Antibody Fv variants against a GIY-YIG domain-containing protein

The target is a GIY-YIG domain-containing protein, with this sequence: MHCSFEIIFMYTLYILRCKDNSLYTGIAKDLEKRLEMHRAGTGSKYVRAKSPFAVVYTETCKDRSSASKRESAVKKLSKIEKETLIK

The starting binder's heavy (HC) and light (LC) chains, each numbered sequentially, are: VH: QVQLVQSGAEVKKPGSSVKVSCKASGYTSFLFRISWVRQAPGQGLEYLGIIDLFFGYANYNEKFKGRVTITADKSTSTAYMELSSLRSEDTAVYYCARNVKEGKHITISLAVWGQGTMVTVSS VL: DVVMTQSPLSLPVTLGQPASISCRSSQSVLHRDGRNLLYWFQQRPGQSPRRLIYEGSNRASGVPDRFSGSGSGTDFTLKISRVEAEDVGVYYCMQSLYFPPTFGQGTKLEIK

A model of the two together, with the target as the first chain:
């Protein structure tokens, strides 16, 4: 019998508003844990240099592959286009 | 308000294909993902898949992978669902649906539905 | 896939009386951020589904306040405080924490 239970790795695409009003796009399996890393300064150099931040957008994605594709697509948007997405 | 308008009813023979369209109006295309859901007569709802209308990539319910192709034309804000190798059990109303943002979150919440497209597969 | 089980499947109700529909999921639909990714839909005869409740307990825009959703994790309830004639139809729950989203079997609400 083929087991049809997929390992569902829920991923979240998120956008942070940083102190300098810039936008940071990332993905995480556990967003809360990733945000704690950012707050502690162990997440990314970009976010550490521009703390504090706020989460302004989240989007659920089927799995890591889907999240990575969405992340790449969102990163290609202009700031104006990202601001429209967030609103 | 965004509306979803679907193509008209189809009658098809077993073994053929059908392509249903779903046109979205009144918005910018990079905000939308369009889901497809079907309902056989007298039956419940069954999820088929989803496409990003602007970027064009799709994810499928594994049950239908290989028979369902979901595409988009961002210039006309239209999504398409094509089902191949049709069988009588594919007789159903096919719906497109989309999400809206709730606060800062987007999920597959199916906030807005098209009117449905009846596809009848008979010999 | 996550199995969504509704009860009852048929629900005859007297006009003006309350109605309650249960939805149970085979896995918790509580997201790590505290949101229950659970949705309720109404399908009137001959019409497309219409979303009533999002994220377990929030009424969608334009939905009368006689509709309410409650519950968390695996057990959810849709309540109609006073059933009206226009409430006739089939009600579905759906989870979207896991892909693919999955629906309950439906509960047919009828006026006695």
């Amino acid at each position: 019998m083929h087991c049809s239970f997929e390992i569902i790795f829920m991923y979240t695409l998120y956008i942070l508003r940083c102190k300098d009003n810039s936008l940071y796009t990332g993905i995480a399996k556990d967003l809360e844990k990733r945000l704690e890393m950012h707050r502690a300064g162990t997440g990314s150099k970009y976010v550490r240099a521009k703390s504090p931040f706020a989460v302004v957008y989240t989007e659920t994605c089927k799995d890591r592959s889907s999240a990575s594709k969405r992340e790449s697509a969102v990163k290609k948007l202009s700031k104006i286009e990202k601001e429209t997405l967030i609103k | 308000q965004v509306q979803l308008v679907q193509s008209g009813a189809e009658v098809k023979k077993p073994g053929s294909s059908v392509k249903v369209s779903c046109k979205a109006s009144g918005y910018t295309s990079f905000l939308f993902r369009i889901s497809w859901v079907r309902q056989a007569p007298g039956q419940g709802l069954e999820y088929l898949g989803i496409i990003d209308l602007f970027f064009g990539y799709a994810n499928y319910n594994e049950k239908f992978k290989g028979r369902v192709t979901i595409t988009a034309d961002k210039s006309t804000s239209t999504a398409y669902m094509e089902l191949s190798s049709l069988r009588s059990e594919d007789t159903a109303v096919y719906y497109c649906a989309r999400n809206v943002k709730e606060g800062k979150h987007i999920t597959i919440s199916l906030a807005v539905w098209g009117q449905g497209t009846m596809v009848t597969v008979s010999s | 896939d996550v199995v969504m089980t509704q009860s009852p499947l048929s629900l005859p109700v007297t006009l003006g009386q309350p109605a309650s529909i249960s939805c149970r999921s085979s896995q918790s639909v509580l997201h790590r951020d505290g949101r229950n990714l659970l949705y309720w839909f109404q399908q009137r005869p001959g019409q497309s589904p219409r979303r009533l409740i999002y994220e377990g307990s929030n009424r969608a825009s334009g939905v009368p306040d006689r509709f309410s959703g409650s519950g968390s994790g695996t057990d959810f309830t849709l309540k109609i405080s006073r059933v009206e004639a226009e409430d006739v139809g089939v009600y579905y729950c759906m989870q979207s924490l896991y892909f693919p989203p999955t629906f309950g079997q439906g509960t047919k609400l009828e006026i006695k």

All structures and binding effects here are computed predictions, not experimental findings.

Round 1 changes HC aspartate 52 to glutamate in CDR-H2, where the aspartate forms a salt bridge with target Arg70. Does the variant gain or lose predicted affinity?

Result: It loses predicted affinity, and the starting design remains the current lead. The variant cannot be placed reliably on the target. Since the charge is conserved, the extra methylene may spoil the bridge's geometry.

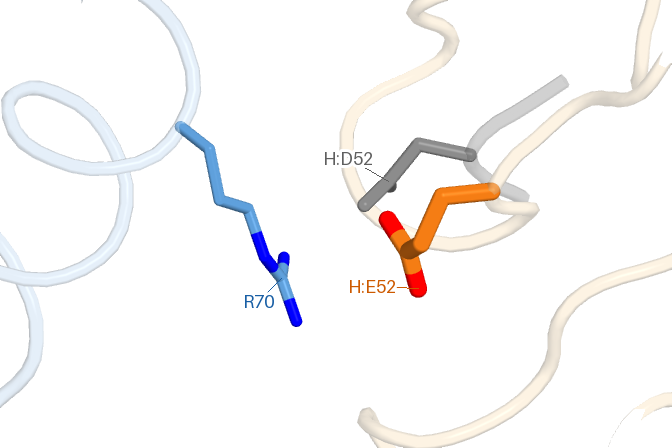
HC aspartate 52 to glutamate beside target Arg70, with the old side chain gray, the new one orange and the target blue. In every panel, a dashed line is a polar contact in that particular model; the text counts only contacts that most of the models share.

Round 2 changes LC phenylalanine 99 to leucine in CDR-L3. The ring rests against target Lys62. What would you anticipate for binding?

Result: A large predicted decline, so phenylalanine stays. No dependable binding pose emerges, but a flat ring plausibly covers the lysine's hydrocarbon stem better than leucine can.

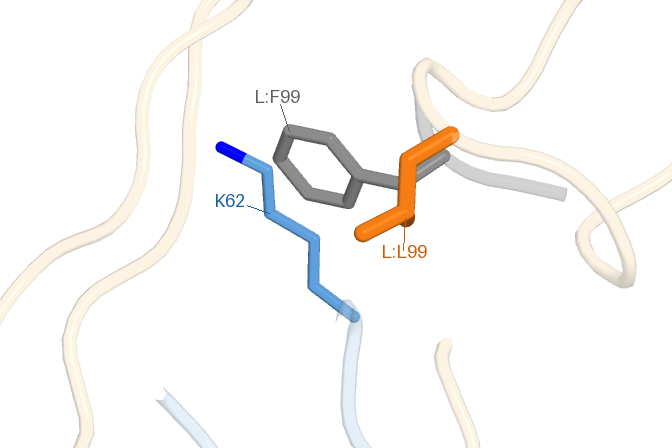
LC phenylalanine 99 to leucine, overlaid on the earlier design's pose, with target Lys62.

Round 3 changes HC arginine 33 to glutamine in CDR-H1. The arginine lies against target Glu59, forms a salt bridge with it, and hydrogen-bonds to the backbone of target Thr60. Is this a gain, a loss or neutral?

Result: Neutral in the prediction, and arginine is retained. Glutamine only grazes Glu59, which suggests that the salt bridge contributes less than its appearance implies.

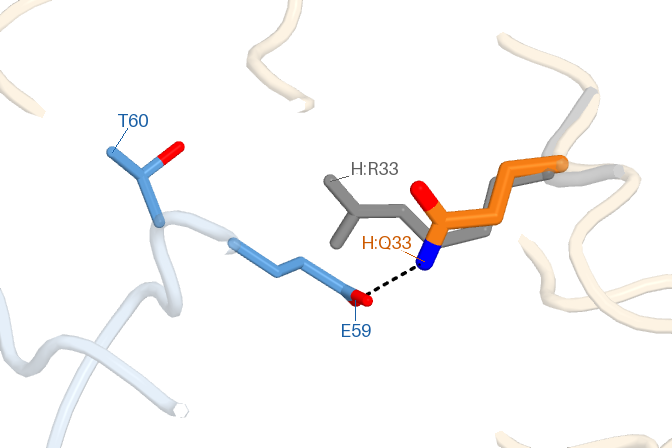
HC arginine 33 to glutamine, with target Glu59 and Thr60.

Round 4 changes HC lysine 104 to tyrosine in CDR-H3. On a target strand, the lysine contacts Val55 and Val56, hydrogen-bonds to the Val55 backbone, and pairs backbone to backbone with Thr58. Is it fair to say the variant outperforms the current lead?

Result: No, predicted binding is on par, and lysine stays. Tyrosine lies along target Val55 through Thr58 and keeps the backbone pairing. Its broader contact may offset the lost bond to Val55.

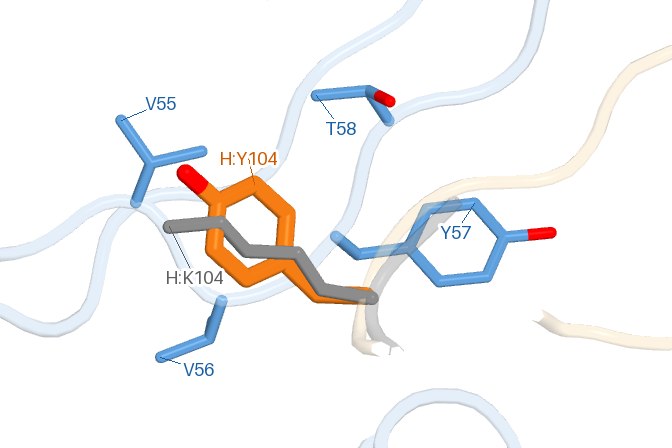
HC lysine 104 to tyrosine, with target Val55, Val56, Tyr57 and Thr58.

Round 5 changes HC isoleucine 106 to valine, also in CDR-H3. The isoleucine sits against target Tyr57 and Glu59, while its backbone pairs with target Thr58 and Thr60. Would this strengthen the binder's grip?

Result: Yes, modelled binding strengthens, and this variant becomes the current lead. Valine makes the same contacts, so they do not explain the gain. Perhaps a smaller side chain, still beta-branched and suited to strands, fits more comfortably.

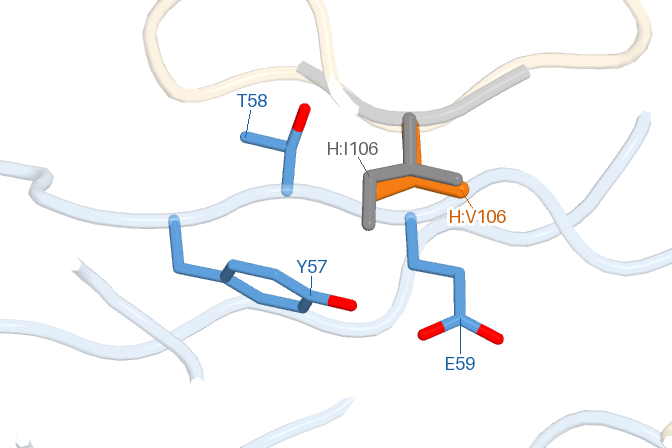
HC isoleucine 106 to valine, with target Tyr57, Thr58 and Glu59.

Round 6 changes HC tyrosine 57 to arginine in CDR-H2. This tyrosine leans on Lys69 in a target helix. Is predicted affinity gained or lost?

Result: Predicted affinity is lost, so tyrosine stays. Arginine still reaches Lys69 but brings two positive charges together. That repulsion probably outweighs the contacts HC Leu31 and Phe54 pick up elsewhere.

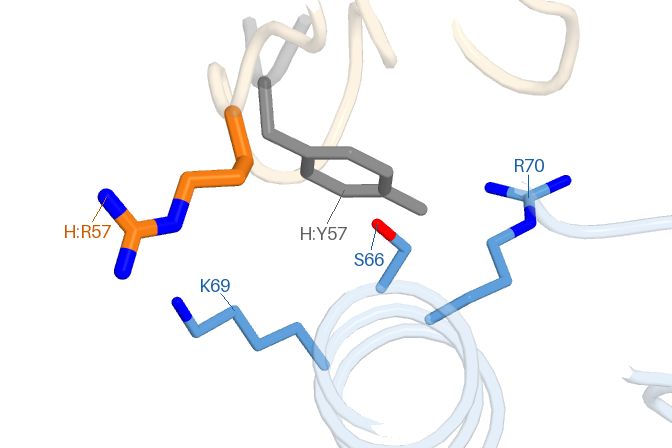
HC tyrosine 57 to arginine, with target Ser66, Lys69 and Arg70.

Round 7 combines HC phenylalanine 30 to tyrosine with HC valine 106 to histidine. The phenylalanine, in CDR-H1, touches target Leu77, Glu81 and Leu85, and the valine touches target Tyr57 and Glu59. What outcome would you expect?

Result: A steep decline in predicted binding, and the pair is set aside. HC Tyr30 hydrogen-bonds to target Glu81 and trades the leucines for Thr84, HC His106 keeps the strand contacts, and HC Lys101 stops resting on target Ile86. This round alone cannot assign blame to either substitution.

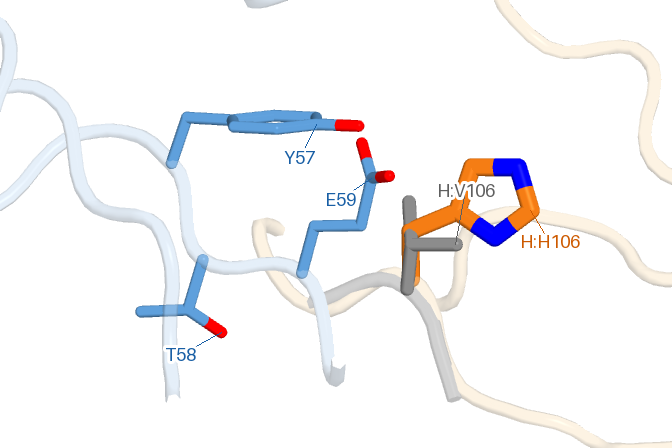
HC valine 106 to histidine, with target Tyr57, Thr58 and Glu59.

Round 8 changes HC histidine 105 to tyrosine in CDR-H3. The histidine sits against target Thr58 and hydrogen-bonds to it. Would you label this gain, loss or neutral?

Result: A predicted loss, so histidine remains. Tyrosine merely brushes Thr58, probably because its longer ring cannot put a polar atom where histidine does.

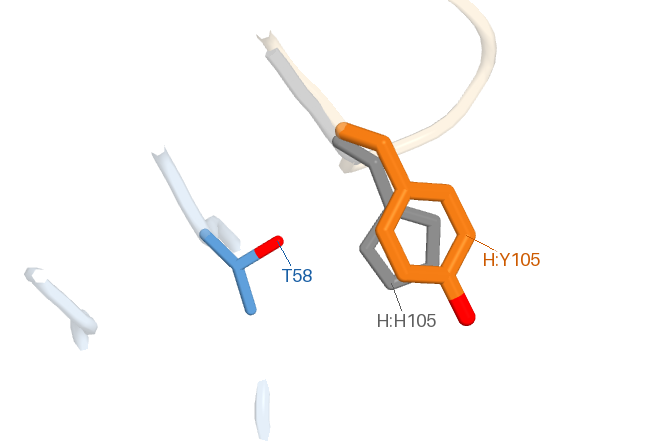
HC histidine 105 to tyrosine, with target Thr58.

Round 9 changes HC phenylalanine 30 to isoleucine, replacing the ring that meets target Leu77, Glu81 and Leu85. Can we say this variant outperforms the current lead?

Result: No, the two are predicted to bind about equally, and the current lead stands. Isoleucine keeps Leu77 and Glu81 but misses Leu85. HC Phe54 and Phe55 now reach target Leu77, while HC Arg33 and LC Tyr98 give up contacts, so gains and losses may cancel.

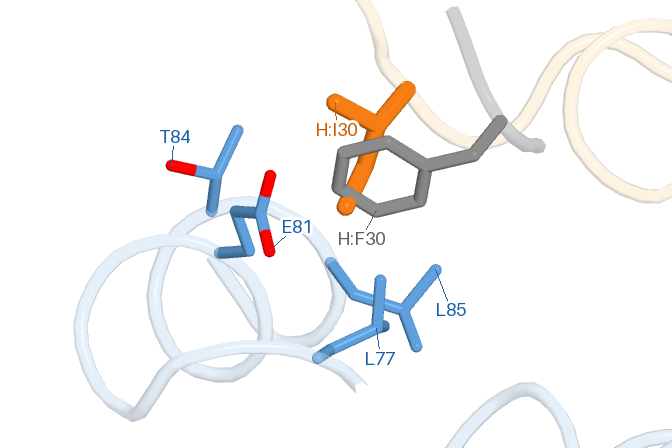
HC phenylalanine 30 to isoleucine, with target Leu77, Glu81, Thr84 and Leu85.

Round 10 pairs HC phenylalanine 30 to tyrosine with HC phenylalanine 55 to threonine. The first ring contacts target Leu77, Glu81 and Leu85; the second, in CDR-H2, covers Arg70 and Ala73 on a target helix. Would the pair tighten the grip?

Result: Yes, predicted binding strengthens greatly, and both substitutions enter the current lead. HC Tyr30 hydrogen-bonds to target Glu81, while HC Thr55 only skims target Lys69 and Ala73. HC Leu31, Phe54 and Tyr57 gain contact with target Leu77, Ala73 and Ser66, respectively. Removing a bulky ring may let its neighbours settle against the helix, but neither substitution is tested alone, so the credit belongs to the pair.

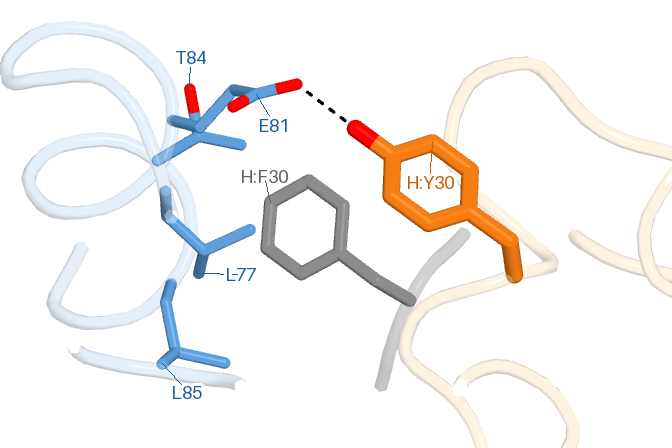
HC phenylalanine 30 to tyrosine, with target Leu77, Glu81, Thr84 and Leu85.

Round 11 changes HC valine 106 to tyrosine, where the valine lies against target Tyr57 and Glu59. Does predicted affinity rise or fall?

Result: Predicted affinity falls sharply, and valine stays. Tyrosine preserves those contacts and the backbone pairing, and new contacts even appear elsewhere, so the contacts do not account for the fall. Together with valine's advantage over isoleucine, it suggests limited room here.

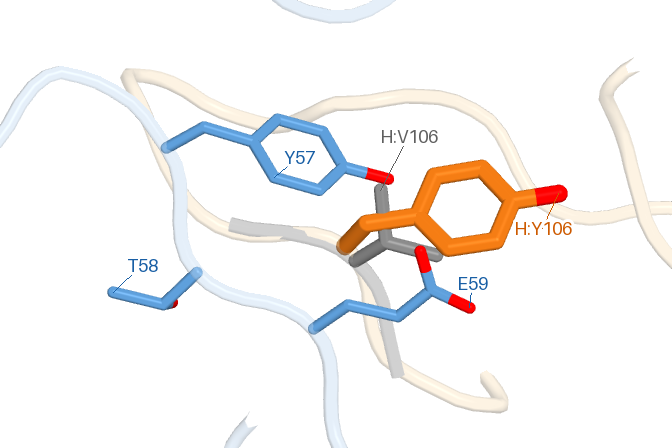
HC valine 106 to tyrosine, with target Tyr57, Thr58 and Glu59.

Round 12 changes HC arginine 33 to tyrosine. The arginine bridges to target Glu59 and bonds to the Thr60 backbone, but also sits near the like-charged target Arg70. What do you anticipate?

Result: A decline in modelled binding, so arginine stays. Tyrosine touches and hydrogen-bonds to Glu59, without the bond to Thr60. Contacts with target Arg70 and Leu77 pass from HC Leu31 to HC Tyr30. Because uncharged glutamine is tolerated in round 3, a rigid ring displacing the loop seems a likelier cause than the missing charge.

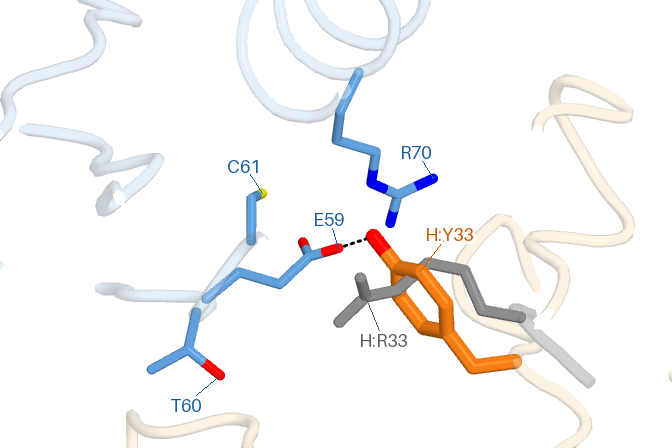
HC arginine 33 to tyrosine, with target Glu59, Thr60, Cys61 and Arg70.

Round 13 combines HC aspartate 52 to isoleucine with HC threonine 55 to alanine. The aspartate pairs with target Arg70, and the threonine lightly touches target Lys69 and Ala73. Gain, loss or neutral?

Result: A large predicted loss, and neither substitution is kept. The modelled pose is too uncertain to read. Depriving Arg70 of its acidic partner is a plausible cause, although the alanine may contribute.

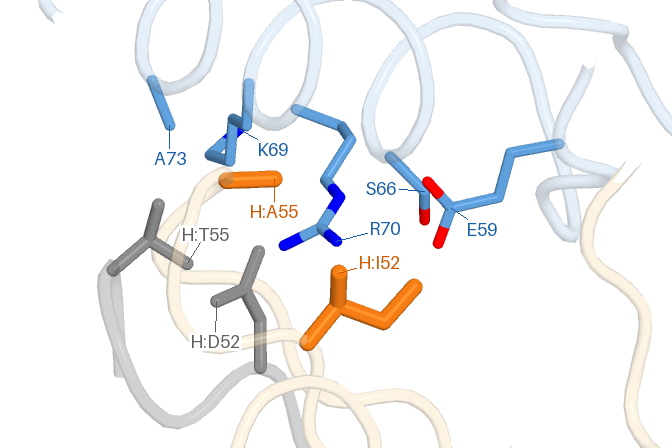
HC aspartate 52 to isoleucine and threonine 55 to alanine, overlaid on the earlier design's pose, with target Glu59, Ser66, Lys69, Arg70 and Ala73.

Round 14 combines HC histidine 105 to arginine with HC valine 106 to leucine. The histidine hydrogen-bonds to target Thr58, while the valine pairs with that strand and contacts target Tyr57 and Glu59. Does this variant outperform the current lead?

Result: No, it is predicted to underperform by a wide margin and is dropped. No trustworthy pose is available. Arginine might break the bond to Thr58, or leucine might crowd the strand, but their effects cannot be separated.

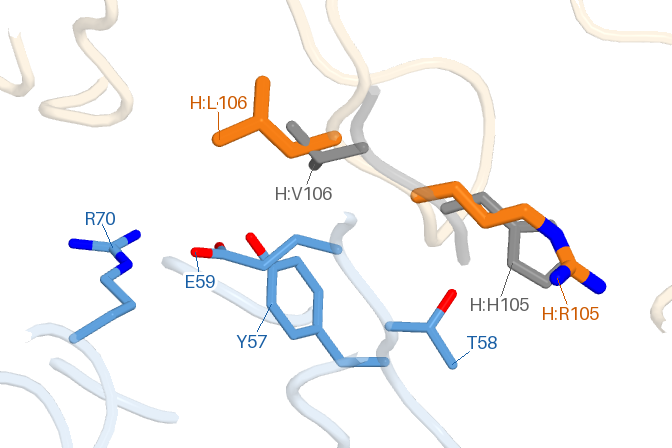
HC histidine 105 to arginine and valine 106 to leucine, with target Tyr57, Thr58, Glu59 and Arg70.

Round 15 changes HC lysine 104 to threonine. In the current lead, the lysine rests on target Val55 and pairs with the Thr58 backbone. Would threonine strengthen the hold?

Result: No, the predicted grip weakens, and lysine remains. Threonine keeps the backbone bond but touches target Val56 instead of Val55. Lysine and the tolerated tyrosine both reach Val55, so length may matter more than charge.

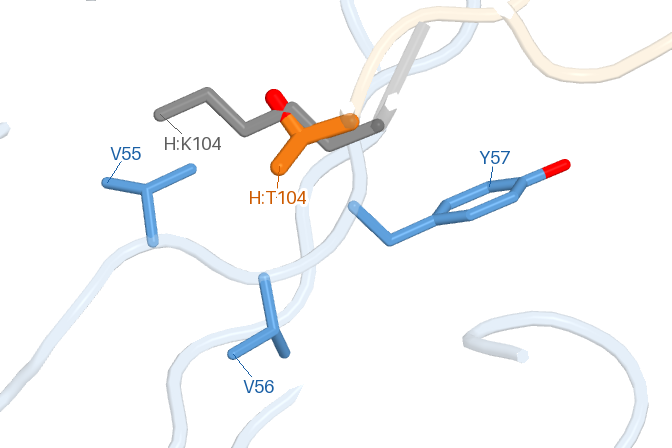
HC lysine 104 to threonine, with target Val55, Val56 and Tyr57.

Round 16 changes HC phenylalanine 54 to leucine in CDR-H2, where the ring contacts target Ala73. Does the variant gain or lose predicted affinity?

Result: It gains predicted affinity and becomes the current lead. Leucine meets both Ala73 and target Leu77, while HC Leu31 and Phe32 reach target Thr84 and Leu85, respectively. A compact aliphatic side chain probably fits this hydrophobic patch better.

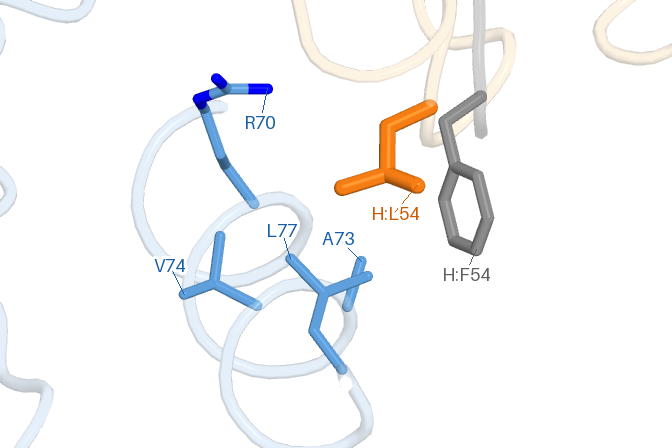
HC phenylalanine 54 to leucine, with target Arg70, Ala73, Val74 and Leu77.

The best design overall carries HC Tyr30, Leu54, Thr55 and Val106, and is predicted to bind far better than the start: VH: QVQLVQSGAEVKKPGSSVKVSCKASGYTSYLFRISWVRQAPGQGLEYLGIIDLLTGYANYNEKFKGRVTITADKSTSTAYMELSSLRSEDTAVYYCARNVKEGKHVTISLAVWGQGTMVTVSS VL: DVVMTQSPLSLPVTLGQPASISCRSSQSVLHRDGRNLLYWFQQRPGQSPRRLIYEGSNRASGVPDRFSGSGSGTDFTLKISRVEAEDVGVYYCMQSLYFPPTFGQGTKLEIK

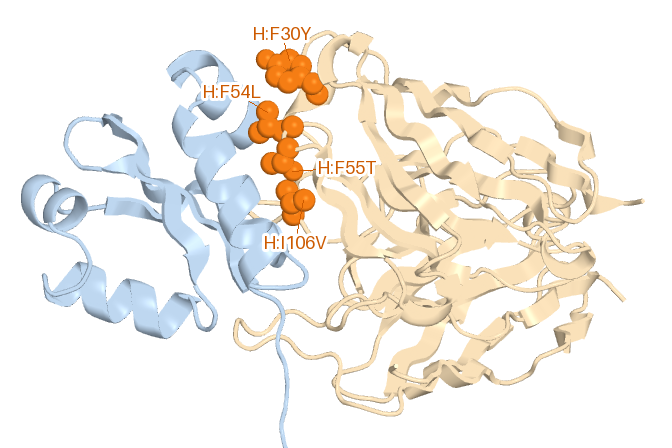
The final complex, with the target pale blue, the binder pale orange and side chains that differ from the start as orange spheres.

What, then, does this target want? Along its strand from Val55 to Thr60, the predictions favor backbone pairing with CDR-H3, supported by a long side chain at HC 104, a hydrogen-bonding histidine at HC 105 and a small valine at HC 106. Beside target Glu59, HC 33 accepts arginine or glutamine.

On the helical face, they favor HC Asp52 opposite target Arg70, HC Tyr57 against target Lys69, and HC Leu54 over target Ala73 and Leu77. They also favor HC Tyr30, bonded to target Glu81, in combination with the small HC Thr55. Near target Lys62, they prefer the ring of LC Phe99 to leucine.

The predictions argue against lengthening the acid at HC 52, placing positive charge beside target Lys69, shortening HC 104 to threonine, or putting tyrosine at HC 33, 105 or 106, even where the larger side chain seems to preserve the contacts.